The target is a Cupin 2 conserved barrel domain-containing protein from Nitrospirota.

Target sequence: MHIYNVSDLALNNECECVLGSTDLKTHACYLVYGVLKLDEKERLIKAGKGHEEIVCLTSGEVLLKGEKETFNLKQGQAFHIKGDEAYLMDNAGSVDAVYVIAGGHSEAHNHKWEG

Starting minibinder: NVDPDFLQRRMDQIAQKSKNESKEKTVAKLAEFFSRLLKKGKLSKKSFKQARRFFRKHGLSYDIFLEKLKKLQ

Predicted starting complex, target first:
């Protein structure tokens, strides 16, 4: 069993750590740990092709700007990204925002990867 | 080696943040990012193939990228 220090990994890796198949040796799931610095704007958040994500904010407040909708996300709130949805995320609070993303393969894509 | 999804994610983010800047500045930022990964021993031939596809898709000069990356060594 390996314990990942994702907060330190994110700080040393452009404020975002991705634990995916390279680290986990599985394609069943991945995790993103990210820090959006105070005053930082327009960080692109989207699932990769064939993936879906749940974005959960653990600290701070952000504004998410998508093609069809714009909304705030506060600490303890989460939302689902599927398909080709993409959002630009702005820090809308007074502190660094911290988020965790849980991701996996979409149902349609799983058929193609089982081969 | 770097996770290809992480690599794609960061390249997309860098291009997005620099879209109002010159393409040469975007290429320079990508070279700086790749230089940091190269120093950590995290790049492979597949990483550079992925980068070449990204540069072609976004109309960015791959030759200038390689030149800048060599200078950062």
């Amino acid at each position: 069993m390996h314990i990942y220090n994702v907060s330190d990994l994110a700080l040393n890796n452009e404020c975002e750590c991705v634990l995916g198949s390279t680290d986990l040796k599985t394609h069943a799931c991945y995790l993103v740990y990210g820090v959006l610095k105070l005053d930082e704007k327009e960080r692109l958040i989207k699932a990769g092709k064939g993936h879906e994500e749940i974005v959960c904010l653990t600290s701070g407040e952000v504004l998410l700007k998508g093609e069809k909708e714009t909304f705030n996300l506060k600490q303890g709130q989460a939302f689902h990204i599927k398909g080709d949805e993409a959002y630009l995320m702005d820090n809308a609070g007074s502190v660094d925002a911290v988020y965790v993303i849980a991701g996996g393969h979409s149902e349609a894509h799983n058929h193609k990867w089982e081969g | 080696n770097v996770d290809p999804d992480f690599l794609q994610r960061r390249m997309d983010q860098i291009a997005q943040k620099s879209k109002n800047e010159s393409k040469e500045k975007t290429v320079a930022k990508l070279a700086e990012f790749f230089s940091r990964l190269l120093k950590k021993g995290k790049l492979s031939k597949k990483s550079f193939k992925q980068a070449r596809r990204f540069f072609r898709k976004h109309g960015l000069s791959y030759d200038i990228f390689l030149e800048k990356l060599k200078k950062l060594q």

All structures and effects on binding described here are computed predictions, not measurements.

The R10→H, Q16→N mutant's predicted binding parallels that of the baseline, which at this point is the starting design. Both changes lie in the binder's first helix. H10 still rests against target E14 but gives up arginine's salt bridge to it, and the shorter N16 reaches target L44 but no longer L88. New contacts from binder D3 to target G20 and T22 may offset these losses. Neither change is kept.

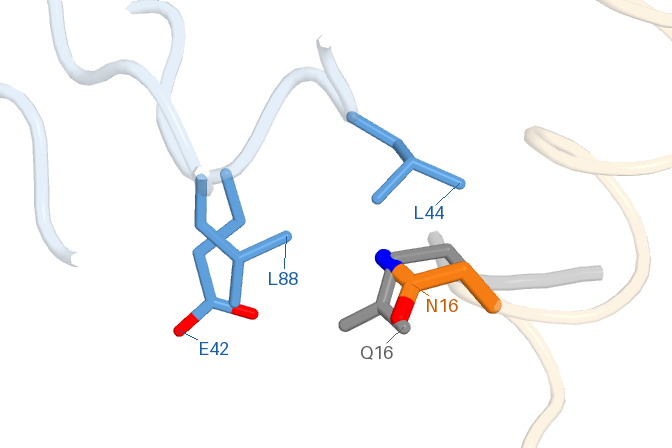
Q16→N near target E42, L44 and L88, with the old side chain in gray, the new one in orange and target residues in blue. In every panel, a dashed line is a polar contact in that particular model; the text counts only contacts that most of the models share.

With D5→Q and F33→L, the modelled complex seems far more tightly bound. In the first helix, D5 has no steady partner, whereas the longer, neutral Q5 lies against the ring of target Y30. In the second, leucine takes over phenylalanine's contact with target E14. Binder D3 also settles against target V18 and G20 and hydrogen-bonds to the T22 backbone. The gain plausibly centers on Q5 and D3, though the two changes are not tested separately. This mutant becomes the baseline.

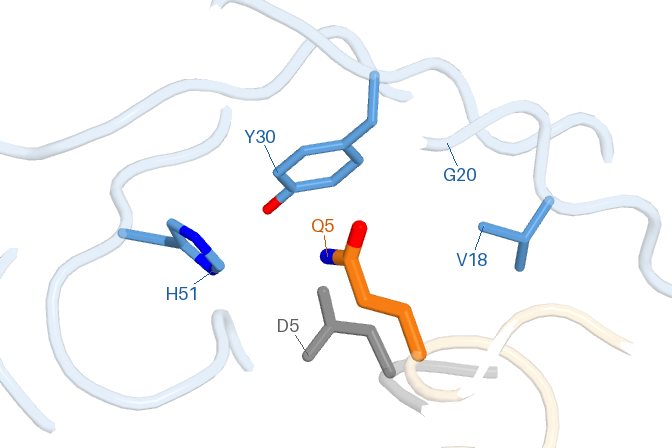
D5→Q with target V18, G20, Y30 and H51.

The K17→E, L33→G mutant, set against the baseline, is predicted to be an equivalent binder. Reversing the charge near the end of the first helix removes the salt bridge to target E40, and glycine has no side chain to meet target E14. Binder R10 gains a salt bridge to E14 and binder Q13 a hydrogen bond to the target E42 backbone. Either these compensate or the lost contacts matter little. The baseline stays.

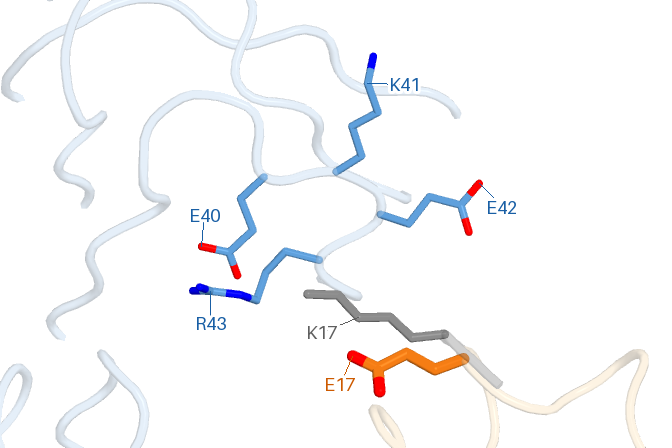
K17→E with target E40, K41, E42 and R43.

The predicted interaction between the target and the F6→L, L33→K mutant suffers. From the first helix, the F6 ring spans target N13, E14, E16 and V18, while the smaller leucine touches only V18. K33 forms a salt bridge with target E14, as does binder R10, but the added charge pairs apparently cannot replace the ring's broad coverage. Both changes are dropped.

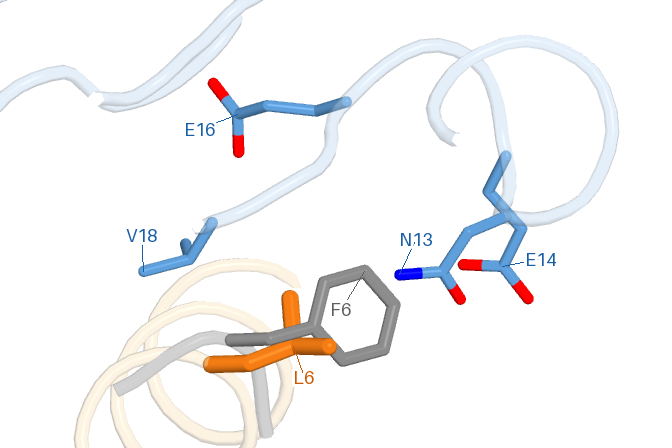
F6→L with target N13, E14, E16 and V18.

Under evaluation next are Q13→N and K19→R, and the resulting binder is predicted to be tighter than the baseline. In the first helix, asparagine keeps glutamine's hydrogen bond to the target L44 backbone, with less side-chain packing. In the following loop, K19 has no lasting contact, but R19 forms a salt bridge with target E42. Binder K42 also meets target N13. The new charge pair is a likely contributor, although it is not isolated. Both changes are carried forward.

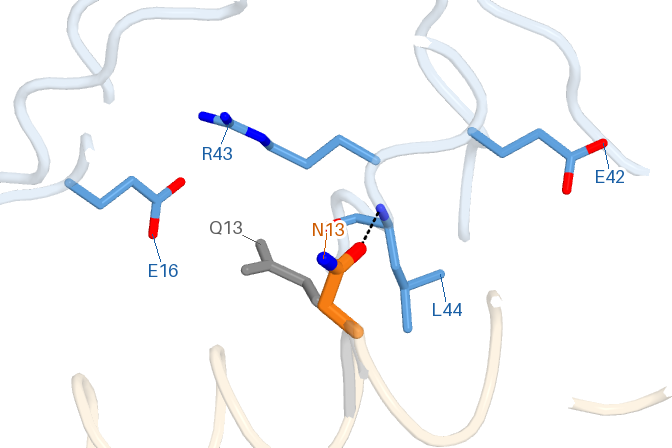
Binder Q13→N with target E16, E42, R43 and L44.

The R10→Q, Q16→V mutant outperforms the baseline in predicted binding. Q10 stays against target E14 but loses the salt bridge that arginine makes to target E16 in the baseline. Binder V16 touches target L44 and L88, just as glutamine does. No contact is added, so the explanation is uncertain, but a nonpolar valine may suit two leucines better than an amide does. This mutant is the new baseline.

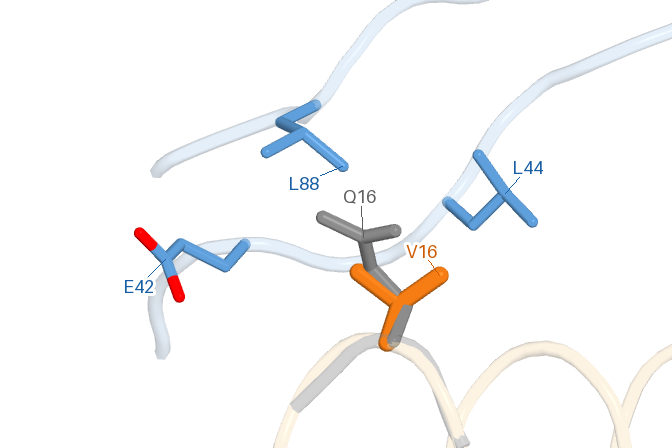
Binder Q16→V with target E42, L44 and L88.

With Q5→A and R19→E, the computed complex seems far more loosely bound. Alanine falls short of target Y30 and only grazes V18. E19 loses the salt bridge to target E42 and puts a negative charge in a loop that faces acidic residues. Two contacts from earlier improvements vanish together, so their shares of the loss are unknown. The changes are discarded.

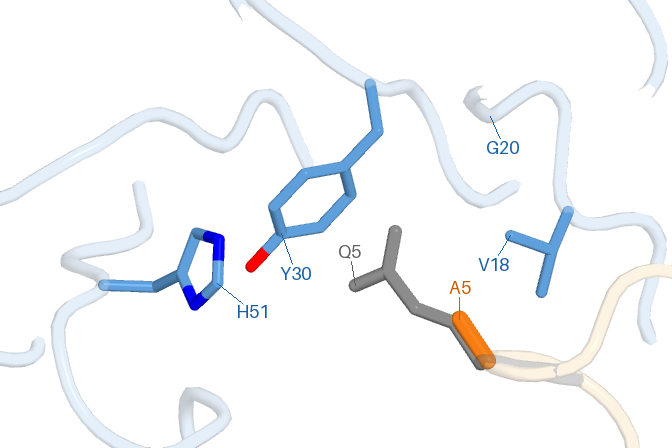
Q5→A with target V18, G20, Y30 and H51.

The R9→F, L33→D mutant, set against the baseline, is predicted to be a far weaker binder. It cannot be placed reliably on the target, so its contacts are unknown. In the baseline, R9 reaches from the first helix to form salt bridges with target E16 and E53 and to lie against V32. Phenylalanine can make neither bridge, and D33 would bring a like charge toward target E14. Either could be damaging, and neither is kept.

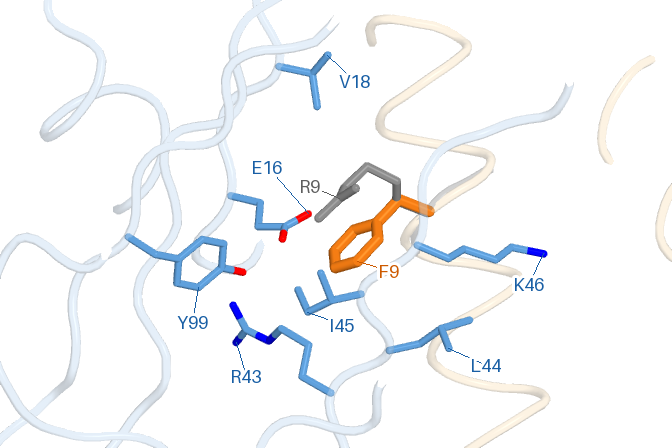
R9→F, with the mutant laid onto the baseline's pose, among target E16, V18, R43, L44, I45, K46 and Y99.

The modelled interaction between the target and the N13→Q, R19→Y mutant suffers. Restoring glutamine at binder position 13 preserves the hydrogen bond to the target L44 backbone and adds packing against that residue. Tyrosine, however, finds no steady partner in place of the bridge to target E42. Binder V16 also loses target L88, and binder K17 loses target E40. The result fits a useful role for R19, and the baseline is retained.

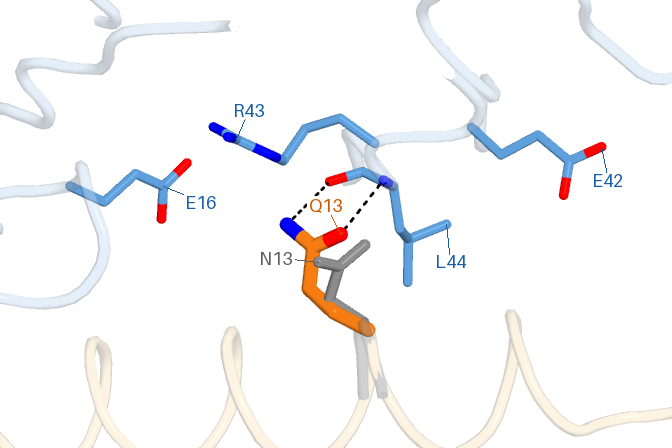
Binder N13→Q with target E16, E42, R43 and L44.

The changes evaluated next are K17→N and R36→V, and the resulting binder is expected to be looser than the baseline. N17 trades the salt bridge with target E40 for a hydrogen bond to the E42 backbone. In the second helix, V36 only brushes target E14, where arginine forms a salt bridge. Since an earlier mutant tolerates losing K17, the loss of R36 is the likelier cause. Both changes are set aside.

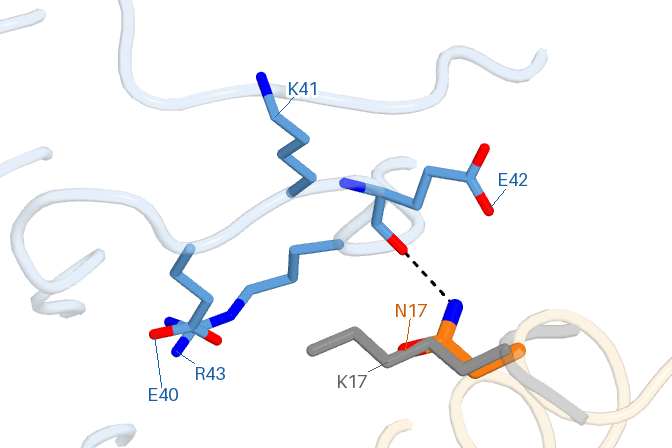
K17→N with target E40, K41, E42 and R43.

The P4→I, F6→L mutant's predicted binding falls short of the baseline's. P4, at the start of the first helix, lightly touches target T22, while isoleucine has no steady contact. L6 retains target N13, E16 and V18 but misses E14. Binder D3 loses target G20 and its hydrogen bonds to the S21 and T22 backbone, perhaps because proline helps hold it in position. The baseline stands.

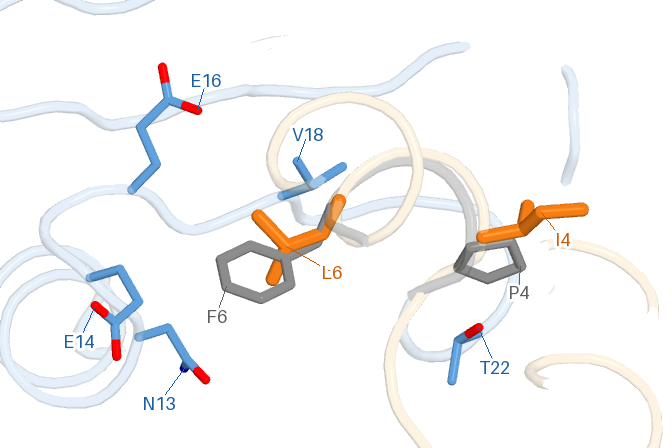
F6→L and P4→I with target N13, E14, E16, V18 and T22.

With D12→Q and K17→R, the modelled complex seems just as tightly bound. Position 12 in the first helix is at the margin of the interface: aspartate skims target L44 and K46, and glutamine only L44. R17 keeps the salt bridge to target E40 and adds hydrogen bonds to the K41 and E42 backbone. It also comes close to the like-charged target R43, which may cancel the benefit. Neither change is adopted.

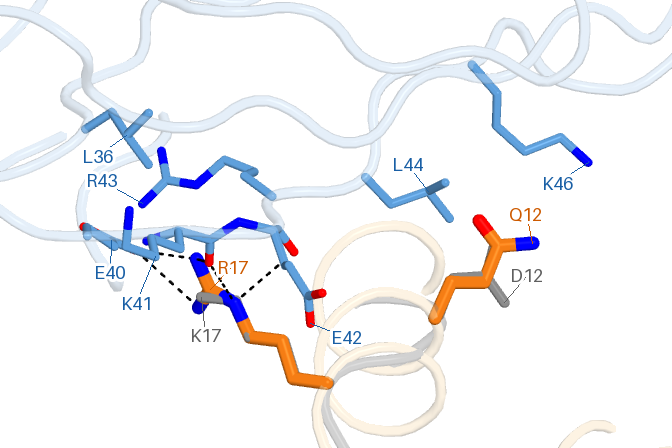
K17→R and D12→Q with target L36, E40, K41, E42, R43, L44 and K46.

The D3→W, P4→Y mutant, set against the baseline, is computed to be a far weaker binder. From the binder's N-terminal loop, D3 fits against target V18, G20 and T22, hydrogen-bonding to the S21 and T22 backbone and to the T22 side chain. Tryptophan makes only glancing contact with S21 and T22, and Y4 has no steady partner. This site appears to need a small hydrogen-bond acceptor, which aromatic bulk cannot replace. The changes are dropped.

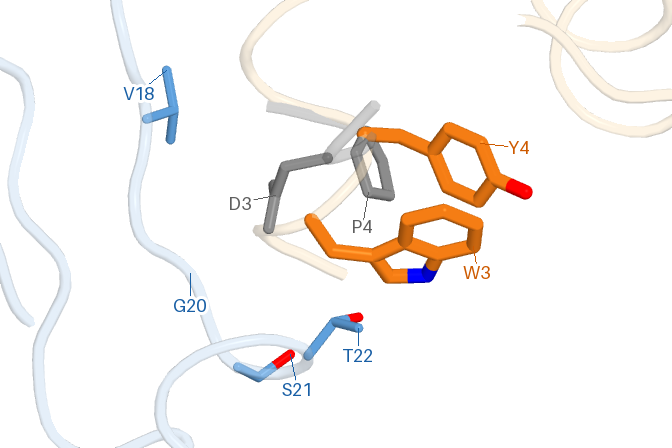
D3→W and P4→Y with target V18, G20, S21 and T22.

The predicted interaction between the target and the Q5→N, K40→Y mutant suffers. Asparagine, one methylene shorter than glutamine, meets target V18 instead of Y30. In the second helix, Y40 hydrogen-bonds to target E14, replacing lysine's bond to the target N12 backbone. Reach at position 5 may matter, but the change at 40 could equally be responsible. The baseline stays.

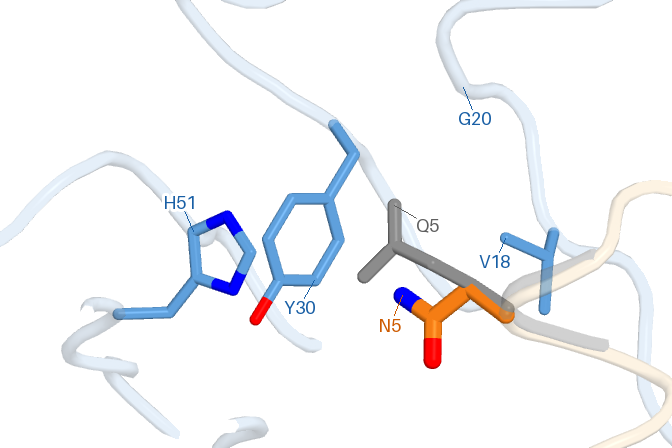
Q5→N with target V18, G20, Y30 and H51.

Under evaluation here are Q5→Y and F6→E, and the resulting binder is predicted to be looser than the baseline. Y5 keeps target Y30, adds V18, and hydrogen-bonds to E53 and the K46 backbone. E6 hydrogen-bonds to target N13 and the V18 backbone and touches C17 and V18, but loses the ring's contacts with E14 and E16. An acid near those two glutamates probably outweighs anything tyrosine adds. Neither change is kept.

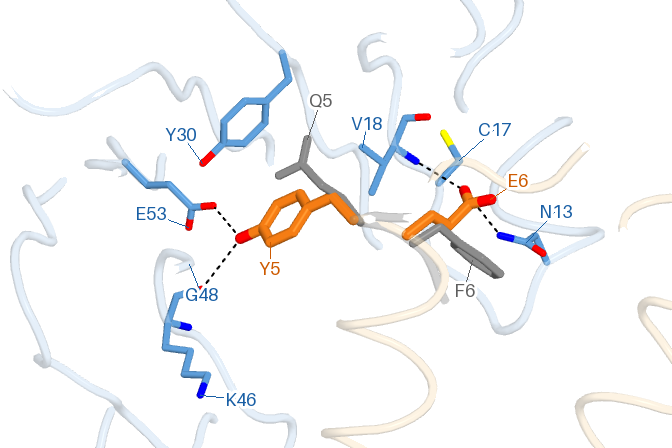
Q5→Y and F6→E with target N13, C17, V18, Y30, K46, G48 and E53.

The F6→L, K17→M mutant underperforms the baseline in predicted binding. Leucine covers only target E16 and V18, and the uncharged M17 gives up target E40 for a faint contact with E42. Binder Q10 and L33 both lose target E14. Leucine at position 6 has now accompanied a loss with three different partner changes, which points to the missing ring as the shared cause. The baseline is unchanged.

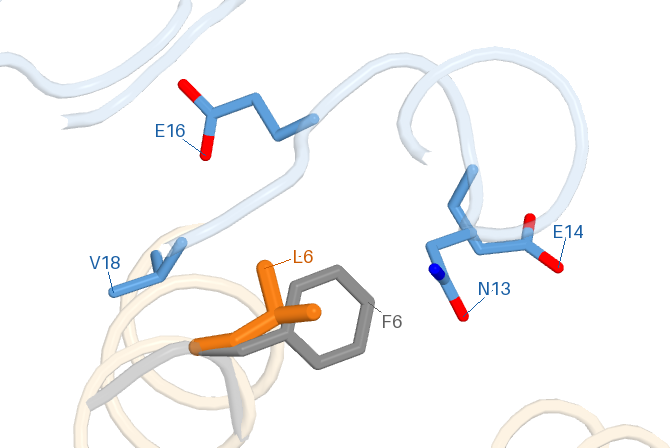
F6→L with target N13, E14, E16 and V18.

With F6→Y and K17→E, the computed complex seems more loosely bound. Tyrosine keeps target N13, E16 and V18 and adds a hydrogen bond to the N13 backbone, but loses E14. E17 again has no steady contact, and binder D3 leaves target V18 and approaches the like-charged target D23. As K17→E is tolerated in an earlier mutant, even an added hydroxyl may be unwelcome at position 6. These changes are not retained.

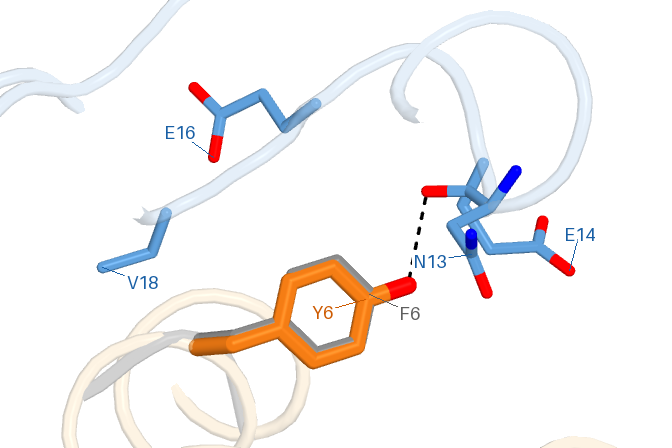
F6→Y with target N13, E14, E16 and V18.

The best design overall carries D5→Q, R10→Q, Q13→N, Q16→V, K19→R and F33→L. It has a confidently modelled interface and is predicted to bind far better than the starting design.

Final sequence: NVDPQFLQRQMDNIAVKSRNESKEKTVAKLAELFSRLLKKGKLSKKSFKQARRFFRKHGLSYDIFLEKLKKLQ

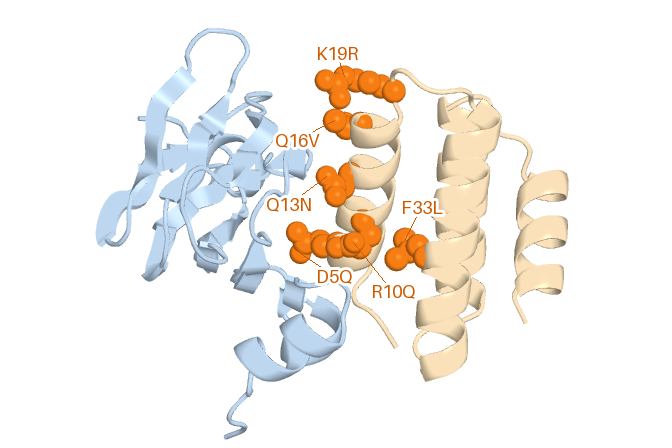
The whole final complex, with the target in pale blue, the binder in pale orange and the side chains that differ from the start as orange spheres.

The predictions favor a binder whose first helix and flanking loops carry most of the interface, with the caveat that every change is tested in a pair. Near the N-terminus, they favor a small acceptor such as D3 for target S21 and T22, followed by P4, a neutral side chain long enough to reach target Y30 at position 5, and phenylalanine at 6 to span target N13, E14, E16 and V18. Farther along, they favor glutamine at 10, an amide at 13 for the target L44 backbone, and a compact nonpolar residue at 16 against target L44 and L88.

Positive charge appears most useful at binder R9 (target E16 and E53), R19 (target E42) and R36 (target E14), while positions 12 and 17 look more permissive. The predictions argue against bulky aromatics at 3 and 4, shortening Q5, replacing F6, removing those three arginines, or placing acids at 6, 19 or 33, where they face the target's glutamates.